Interviewer: What is the target, and where does the binder sit?

Designer: It is the ferredoxin-type protein NapF from Alteromonadales, possibly just one domain. The site combines nonpolar side chains with an acidic patch. Structures and binding effects here are predictions, however plausible, not measurements.

Interviewer: The target sequence is: MSPLPDLSRRRLLSRDQALPVRLPWLQSEQAFIDACTRCGDCIDACPNDLIKKGRGGFVEVSFSNNECTFCKACVEVCTVDMFTDFEQSPWPYYAQISESCLTYSQVVCQSCKDACDPRAITIKPVIGRIATPSIDVNSCTSCGACISVCPSDAIAIQTKLPNSSDGNSQ

The starting 80-residue minibinder is: NFMEEVLKILKKMMKRYFGYMSYEELKELFKEFFDKEVEKYAKKNGMSEEEYKRIRRKYYRKMLKYFDLYFYKLVIKKRQ

A model of the two together, with the target as the first chain:
Amino acid sequence: MSPLPDLSRRRLLSRDQALPVRLPWLQSEQAFIDACTRCGDCIDACPNDLIKKGRGGFVEVSFSNNECTFCKACVEVCTVDMFTDFEQSPWPYYAQISESCLTYSQVVCQSCKDACDPRAITIKPVIGRIATPSIDVNSCTSCGACISVCPSDAIAIQTKLPNSSDGNSQ
Amino acid sequence: NFMEEVLKILKKMMKRYFGYMSYEELKELFKEFFDKEVEKYAKKNGMSEEEYKRIRRKYYRKMLKYFDLYFYKLVIKKRQ
């Protein structure tokens, strides 16, 4: 069995469906994997309990019960130099709303908009149907607030780079 | 615990007023009740301003989620 550099790595990532969300302000996924000591100090430091150990003992962020407030505690406790400066975006990611959203079942729902502090989420009219949420990827801070409030678990952080269009194409 | 008791009352409020109030009216009623209850809870426990802000934010998020869950369940039940 010969490993193909790019194809082997692509198949492994594909099997996971989504890349894990790491600590904010990381230089890259590769920098994190290369440098993280798996000490767990960031887990203890997060006041919102967002950080847990994942595959291989490497930490992941979970937004299922809470959101990132960008307090920097996880970065400041870490003794490894794998971070950007704080003037850069915390994550290059954005939230994405799936067809599990209750508005696609013709039930009014605005919780994600109400939780979105940067106001990246609007409720857009749809002809003959209940208005649906739309996320402006340029305004999204990837904080995860909309995920924790979603009653149908329809929202996830998309860890791929956005397409050339913004999130308002609907 | 505190949030469990609040959610029990909110569920009863939803059942009582569903069909008599719009989604927006119900949401405002929930927000008003929640704000009063979390303020009482913070005062009873002597929370610092920072603790209060963090707890209120966390519990407000839970209230939003359960509001839409309860509303959804009743809409679906009515359609049957």
């Amino acid at each position: 069995m010969s490993p193909l550099p790019d194809l082997s790595r692509r198949r492994l990532l594909s099997r996971d469906q989504a890349l894990p969300v790491r600590l904010p302000w990381l230089q890259s996924e590769q920098a994190f994997i290369d440098a993280c000591t798996r000490c767990g100090d960031c887990i203890d430091a997060c006041p919102n309990d967002l950080i847990k150990k994942g595959r291989g003992g490497f930490v992941e962020v979970s937004f299922s019960n809470n959101e990132c407030t960008f307090c920097k505690a996880c970065v400041e406790v870490c003794t490894v130099d794998m971070f950007t400066d704080f003037e850069q975006s915390p994550w290059p990611y954005y939230a994405q709303i799936s067809e599990s959203c209750l508005t696609y079942s013709q039930v009014v729902c605005q919780s994600c908009k109400d939780a979105c502090d940067p106001r990246a989420i609007t409720i857009k009219p749809v002809i003959g149907r209940i208005a649906t949420p739309s996320i402006d990827v340029n305004s999204c801070t990837s904080c995860g607030a909309c995920i924790s409030v979603c009653p149908s678990d329809a929202i996830a952080i998309q860890t791929k780079l956005p397409n050339s269009s913004d999130g308002n194409s609907q | 615990n505190f949030m469990e008791e609040v959610l029990k009352i909110l569920k009863k409020m939803m059942k009582r007023y569903f069909g008599y109030m719009s989604y927006e009216e119900l949401k405002e009623l929930f927000k008003e009740f929640f704000d009063k209850e979390v303020e009482k809870y913070a005062k009873k426990n002597g929370m610092s301003e920072e603790e209060y802000k963090r707890i209120r934010r966390k519990y407000y998020r839970k209230m939003l989620k359960y509001f839409d869950l309860y509303f959804y369940k009743l809409v679906i039940k009515k359609r049957q």

All mutations are in the binder. Its K65 lies against target V149, C150 and P151, and its Y72 against L102 and V107. Does K65F+Y72W outperform the start?

Designer: No, it is predicted to underperform badly, with no reliable binding pose. Either larger ring could crowd the interface.

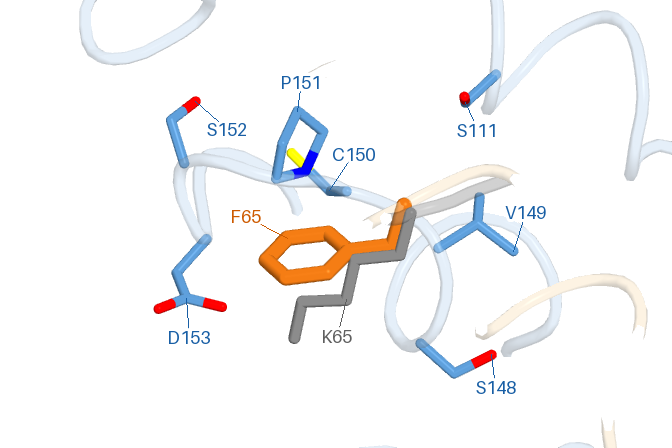
K65F overlaid on the template pose near V149, C150 and P151, with the old side chain gray, the new orange and target residues blue. In every panel, a dashed line is a polar contact in that particular model; a bond that most other predictions lack is treated as absent in the text.

Interviewer: In binder helix 2, Y23 covers target V108 to Q110 and hydrogen-bonds to Q110's backbone, while K27 forms a salt bridge with D114. Would Y23F+K27W disrupt binding?

Designer: Yes, predicted binding suffers. F23 keeps only V108, and W27 hardly reaches D114. Losing the hydroxyl, the charge or both probably explains it.

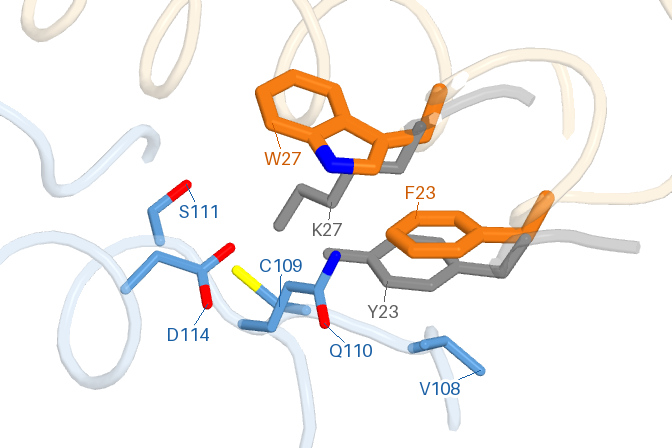
Y23F+K27W beside target V108, Q110 and D114.

Interviewer: In helix 3, R57 bridges to target E67 and D117, and K58 grazes N66. Is the interaction likely to be reinforced by R57Y+K58L?

Designer: No, likely undermined. Y57 touches and hydrogen-bonds to E67, and L58 stays marginal. A neutral ring presumably cannot replace those salt bridges.

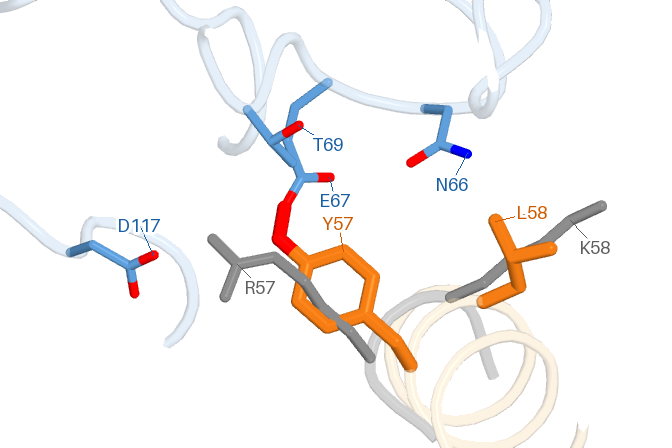
R57Y+K58L beside target N66, E67 and D117.

Interviewer: In which direction does R57Q, changing only that bridging arginine, push binding?

Designer: Sharply downward in the prediction, with no dependable pose. Glutamine is polar but shorter and uncharged, suggesting this acidic patch needs a long, positive side chain.

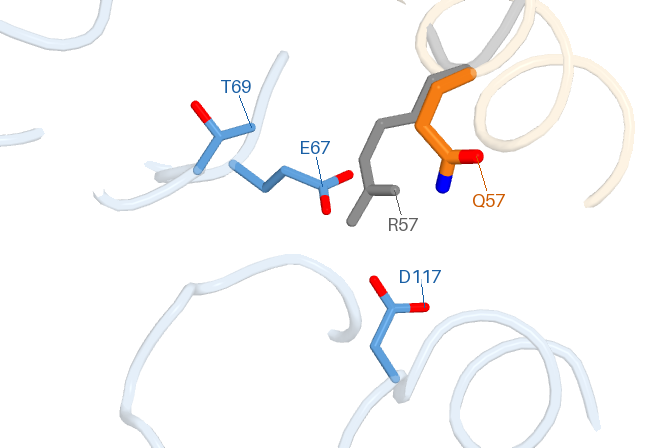
R57Q overlaid on the template pose near target E67 and D117.

Interviewer: K27 pairs with target D114, while binder D68 touches C109 and P151 and hydrogen-bonds to S111. Would K27Y+D68L outcompete the template?

Designer: No, it is expected to lose heavily, and finds no convincing pose. Either lost polar interaction could be responsible.

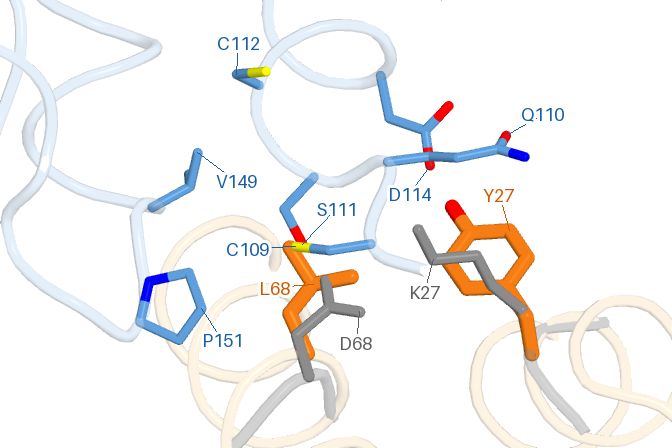
K27Y+D68L overlaid on the template pose near target S111, D114 and P151.

Interviewer: L64 rests against target D114, A115 and V149, and its backbone hydrogen-bonds to S111. What does L64A do to the strength of the complex?

Designer: It greatly weakens the modelled complex. Alanine retains only V149, and binder R61 loses its D117 bridge, though K27 gains a hydrogen bond to S111. Leucine's bulk probably seats the helix.

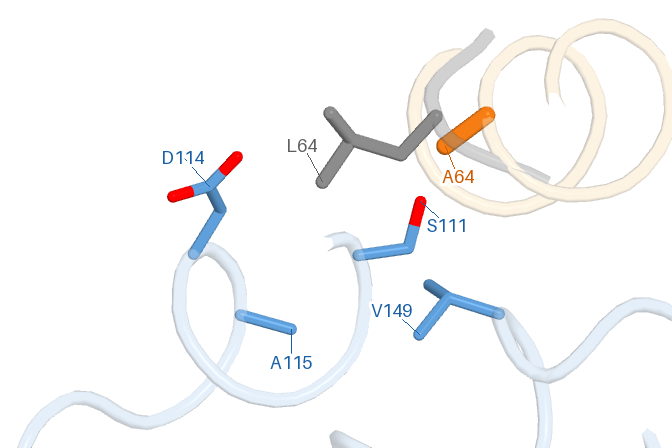
L64A beside target S111, D114, A115 and V149.

Interviewer: Does L64I+D68R, changing both residues that bond to target S111, outperform the template?

Designer: No, it falls far short in the prediction, without a credible pose. Isoleucine branches nearer the backbone and arginine is much longer than aspartate, so either may fit poorly.

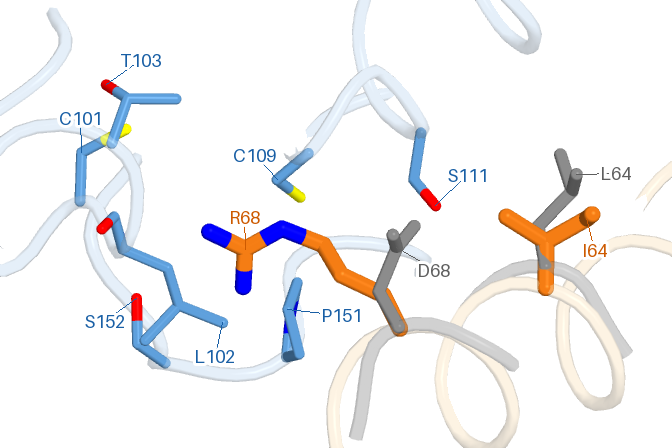
L64I+D68R overlaid on the template pose near target C109, S111 and P151.

Interviewer: Would K27I+R57T+Y72W, replacing the partners of the target's acids and of L102 and V107, disrupt binding?

Designer: Yes, severely, as computed, and no clear pose emerges. Removing the positive charges is a plausible cause, so tryptophan cannot be judged separately.

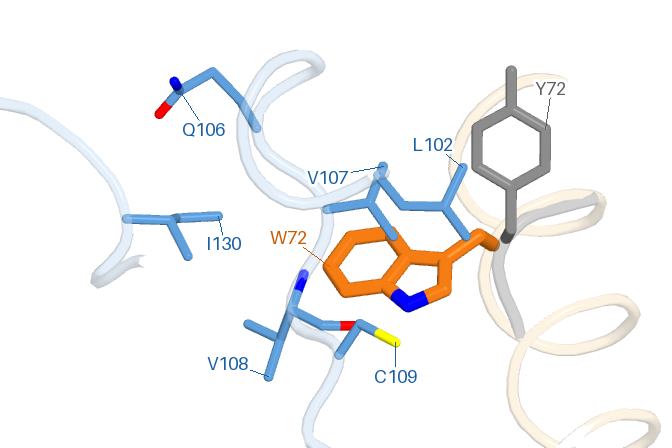
Y72W overlaid on the template pose near target L102 and V107.

Interviewer: Binder E24 hydrogen-bonds to target Q110, and F71 touches V107. Is the interaction likely to be reinforced by E24Y+F71Y?

Designer: Yes, likely reinforced, and this mutant becomes the template. Y24 lies against V108 and Q110, Y71 keeps V107, and binder K31 gains a salt bridge with D114. Extra aromatic coverage may help, though neither mutation is isolated.

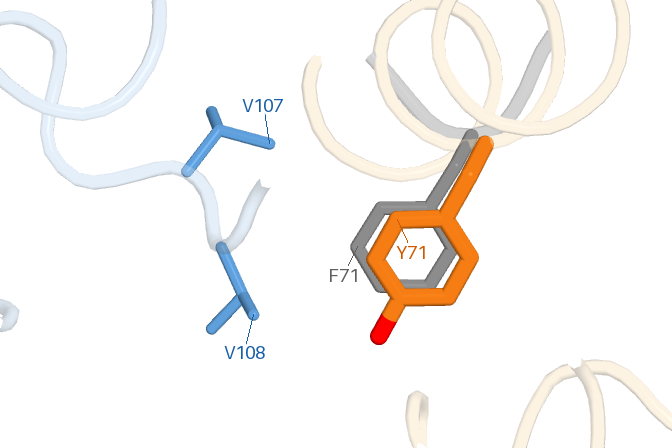
F71Y beside target V107 and V108.

Interviewer: R79 touches target Q106 and hydrogen-bonds to the backbone of S105 and Q106. In which direction does R79V push binding?

Designer: Downward, by prediction. Valine makes no lasting target contact, presumably lacking both the reach and the hydrogen-bond donors.

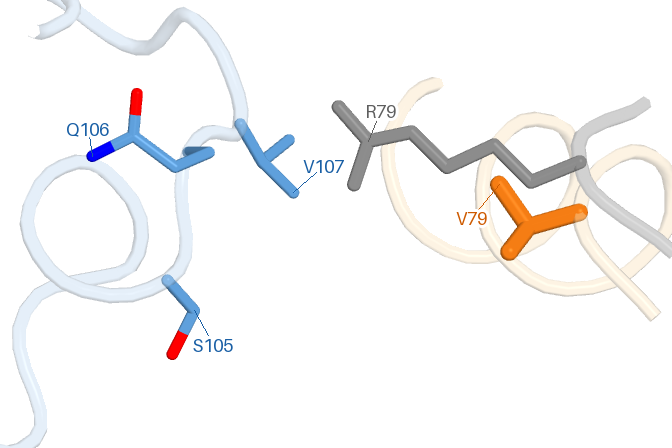
R79V beside target S105 and Q106.

Interviewer: In this template, D68 touches target C109 and P151. Would D68N outcompete it?

Designer: Yes, it is predicted to, and D68N is carried forward. Asparagine also touches S111. Binder K27 gains a Q110 hydrogen bond and closer contact with D114, while Y24 loses Q110 and K31 its bridge. A neutral amide may be easier to bury than a similarly sized acid.

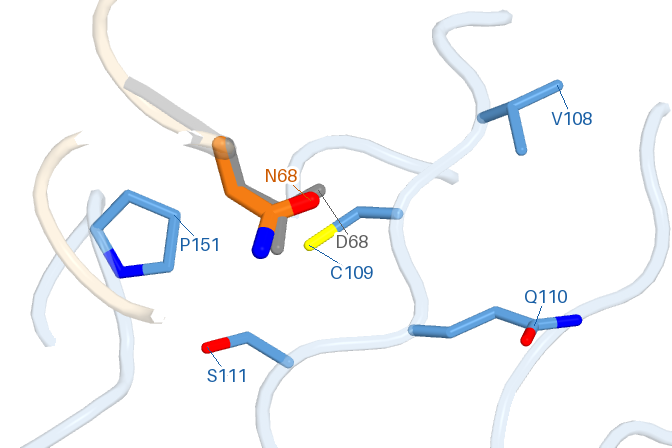
D68N beside target C109, S111 and P151.

Interviewer: Y23 still holds target V108 to Q110, and Y72 holds L102 and V107. What does Y23H+Y72M do to the strength of the complex?

Designer: The computed complex is much weaker. M72 keeps both partners, but H23 retains only V108. Binder N68 gains an S111 hydrogen bond, yet K27 and L64 loosen around D114, and K27 loses Q110. As with F23, tyrosine's reach seems to be missed, although methionine may contribute.

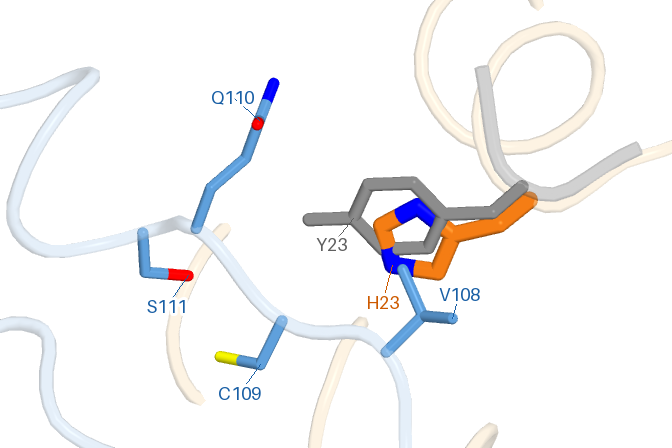
Y23H beside target V108, C109 and Q110.

Interviewer: N1 has no steady contact, and K58 skims target N66. R61 bridges to E67 and D117, hydrogen-bonds to A115's backbone, and touches A115 and V149. Does N1S+K58E+R61L outperform the template?

Designer: Yes, in the prediction, making it the new template. S1 and E58 remain peripheral, and L61 nestles against E67, A115 and V149. R57 takes over the A115 hydrogen bond, N68 bonds to S111, and K65 loses P151. Leucine may suit the nonpolar surface while R57 serves the acids, but the credit cannot be divided.

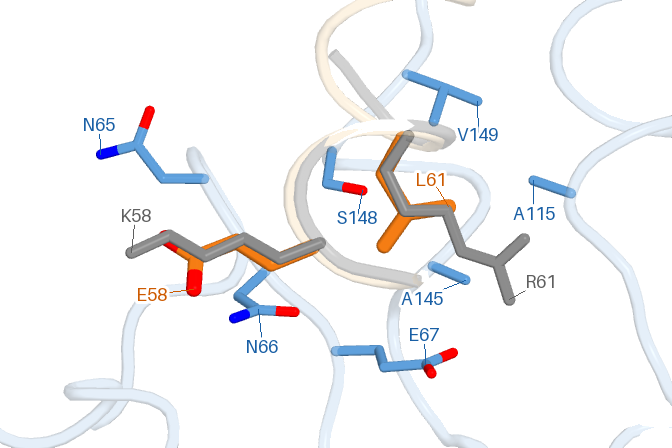
K58E+R61L beside target N66, E67, A115 and V149.

Interviewer: R57 now engages target E67, D117 and A115; L64 meets D114, A115 and V149; and N68 meets C109, S111 and P151. Would R57A+L64M+N68D disrupt binding?

Designer: Yes, the predicted loss is large, with no trustworthy pose. Removing R57 and undoing D68N probably both hurt, leaving methionine's effect unknown.

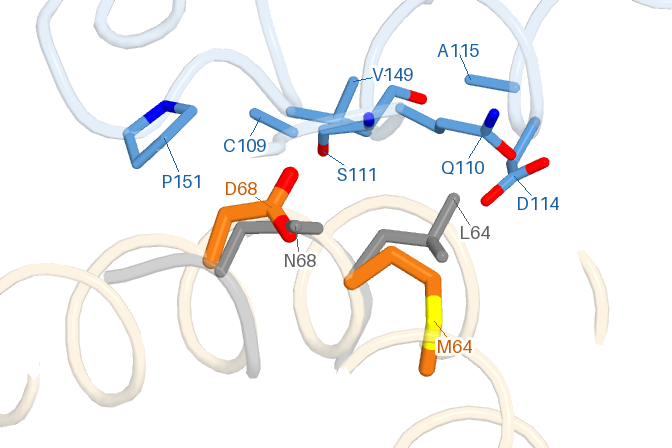
L64M+N68D overlaid on the template pose near target S111, V149 and P151.

Interviewer: N68 hydrogen-bonds to target S111, and Y72 covers L102 and V107. Is the interaction likely to be reinforced by N68R+Y72F?

Designer: No, likely badly undermined, with no settled pose. Arginine may again be too large, though the missing hydroxyl could also matter.

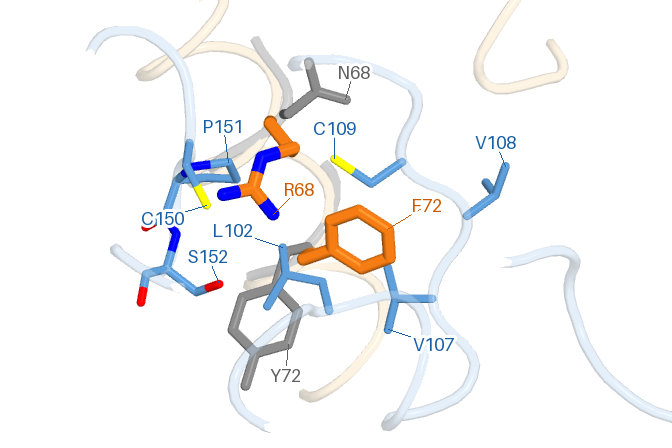
N68R+Y72F overlaid on the template pose near target L102, V107 and P151.

Interviewer: Which design is best overall?

Designer: The one carrying N1S+E24Y+K58E+R61L+D68N+F71Y, predicted to bind far better than the start, with a confidently modelled interface: SFMEEVLKILKKMMKRYFGYMSYYELKELFKEFFDKEVEKYAKKNGMSEEEYKRIRREYYLKMLKYFNLYYYKLVIKKRQ

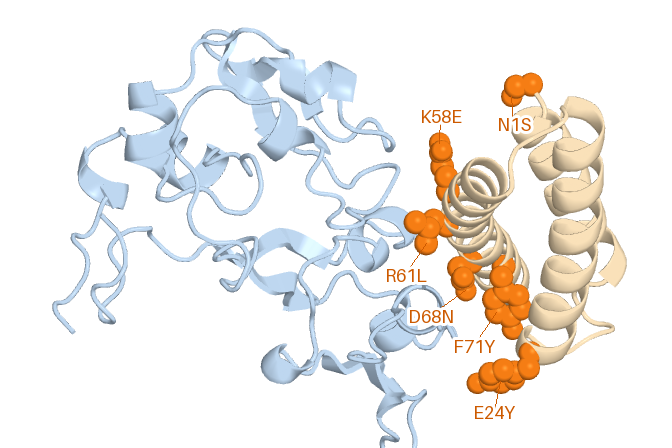
The final complex, with the target pale blue, the binder pale orange and mutated side chains as orange spheres.

Interviewer: What does this target want from a binder?

Designer: The predictions favor arginine at binder position 57 for target E67 and D117, leucine at 64 against A115 and V149, a small neutral amide at 68 beside S111, and arginine at 79 for the loop backbone around Q106. Single mutations support each.

Combined mutations suggest, less firmly, keeping Y23 and K27 for target Q110 and D114, K65 against V149, and Y72 over L102 and V107, with leucine at 61 and tyrosines at 24 and 71. The predictions argue against neutralizing 57, shrinking 64 or 79, and probably against long or charged side chains at 68.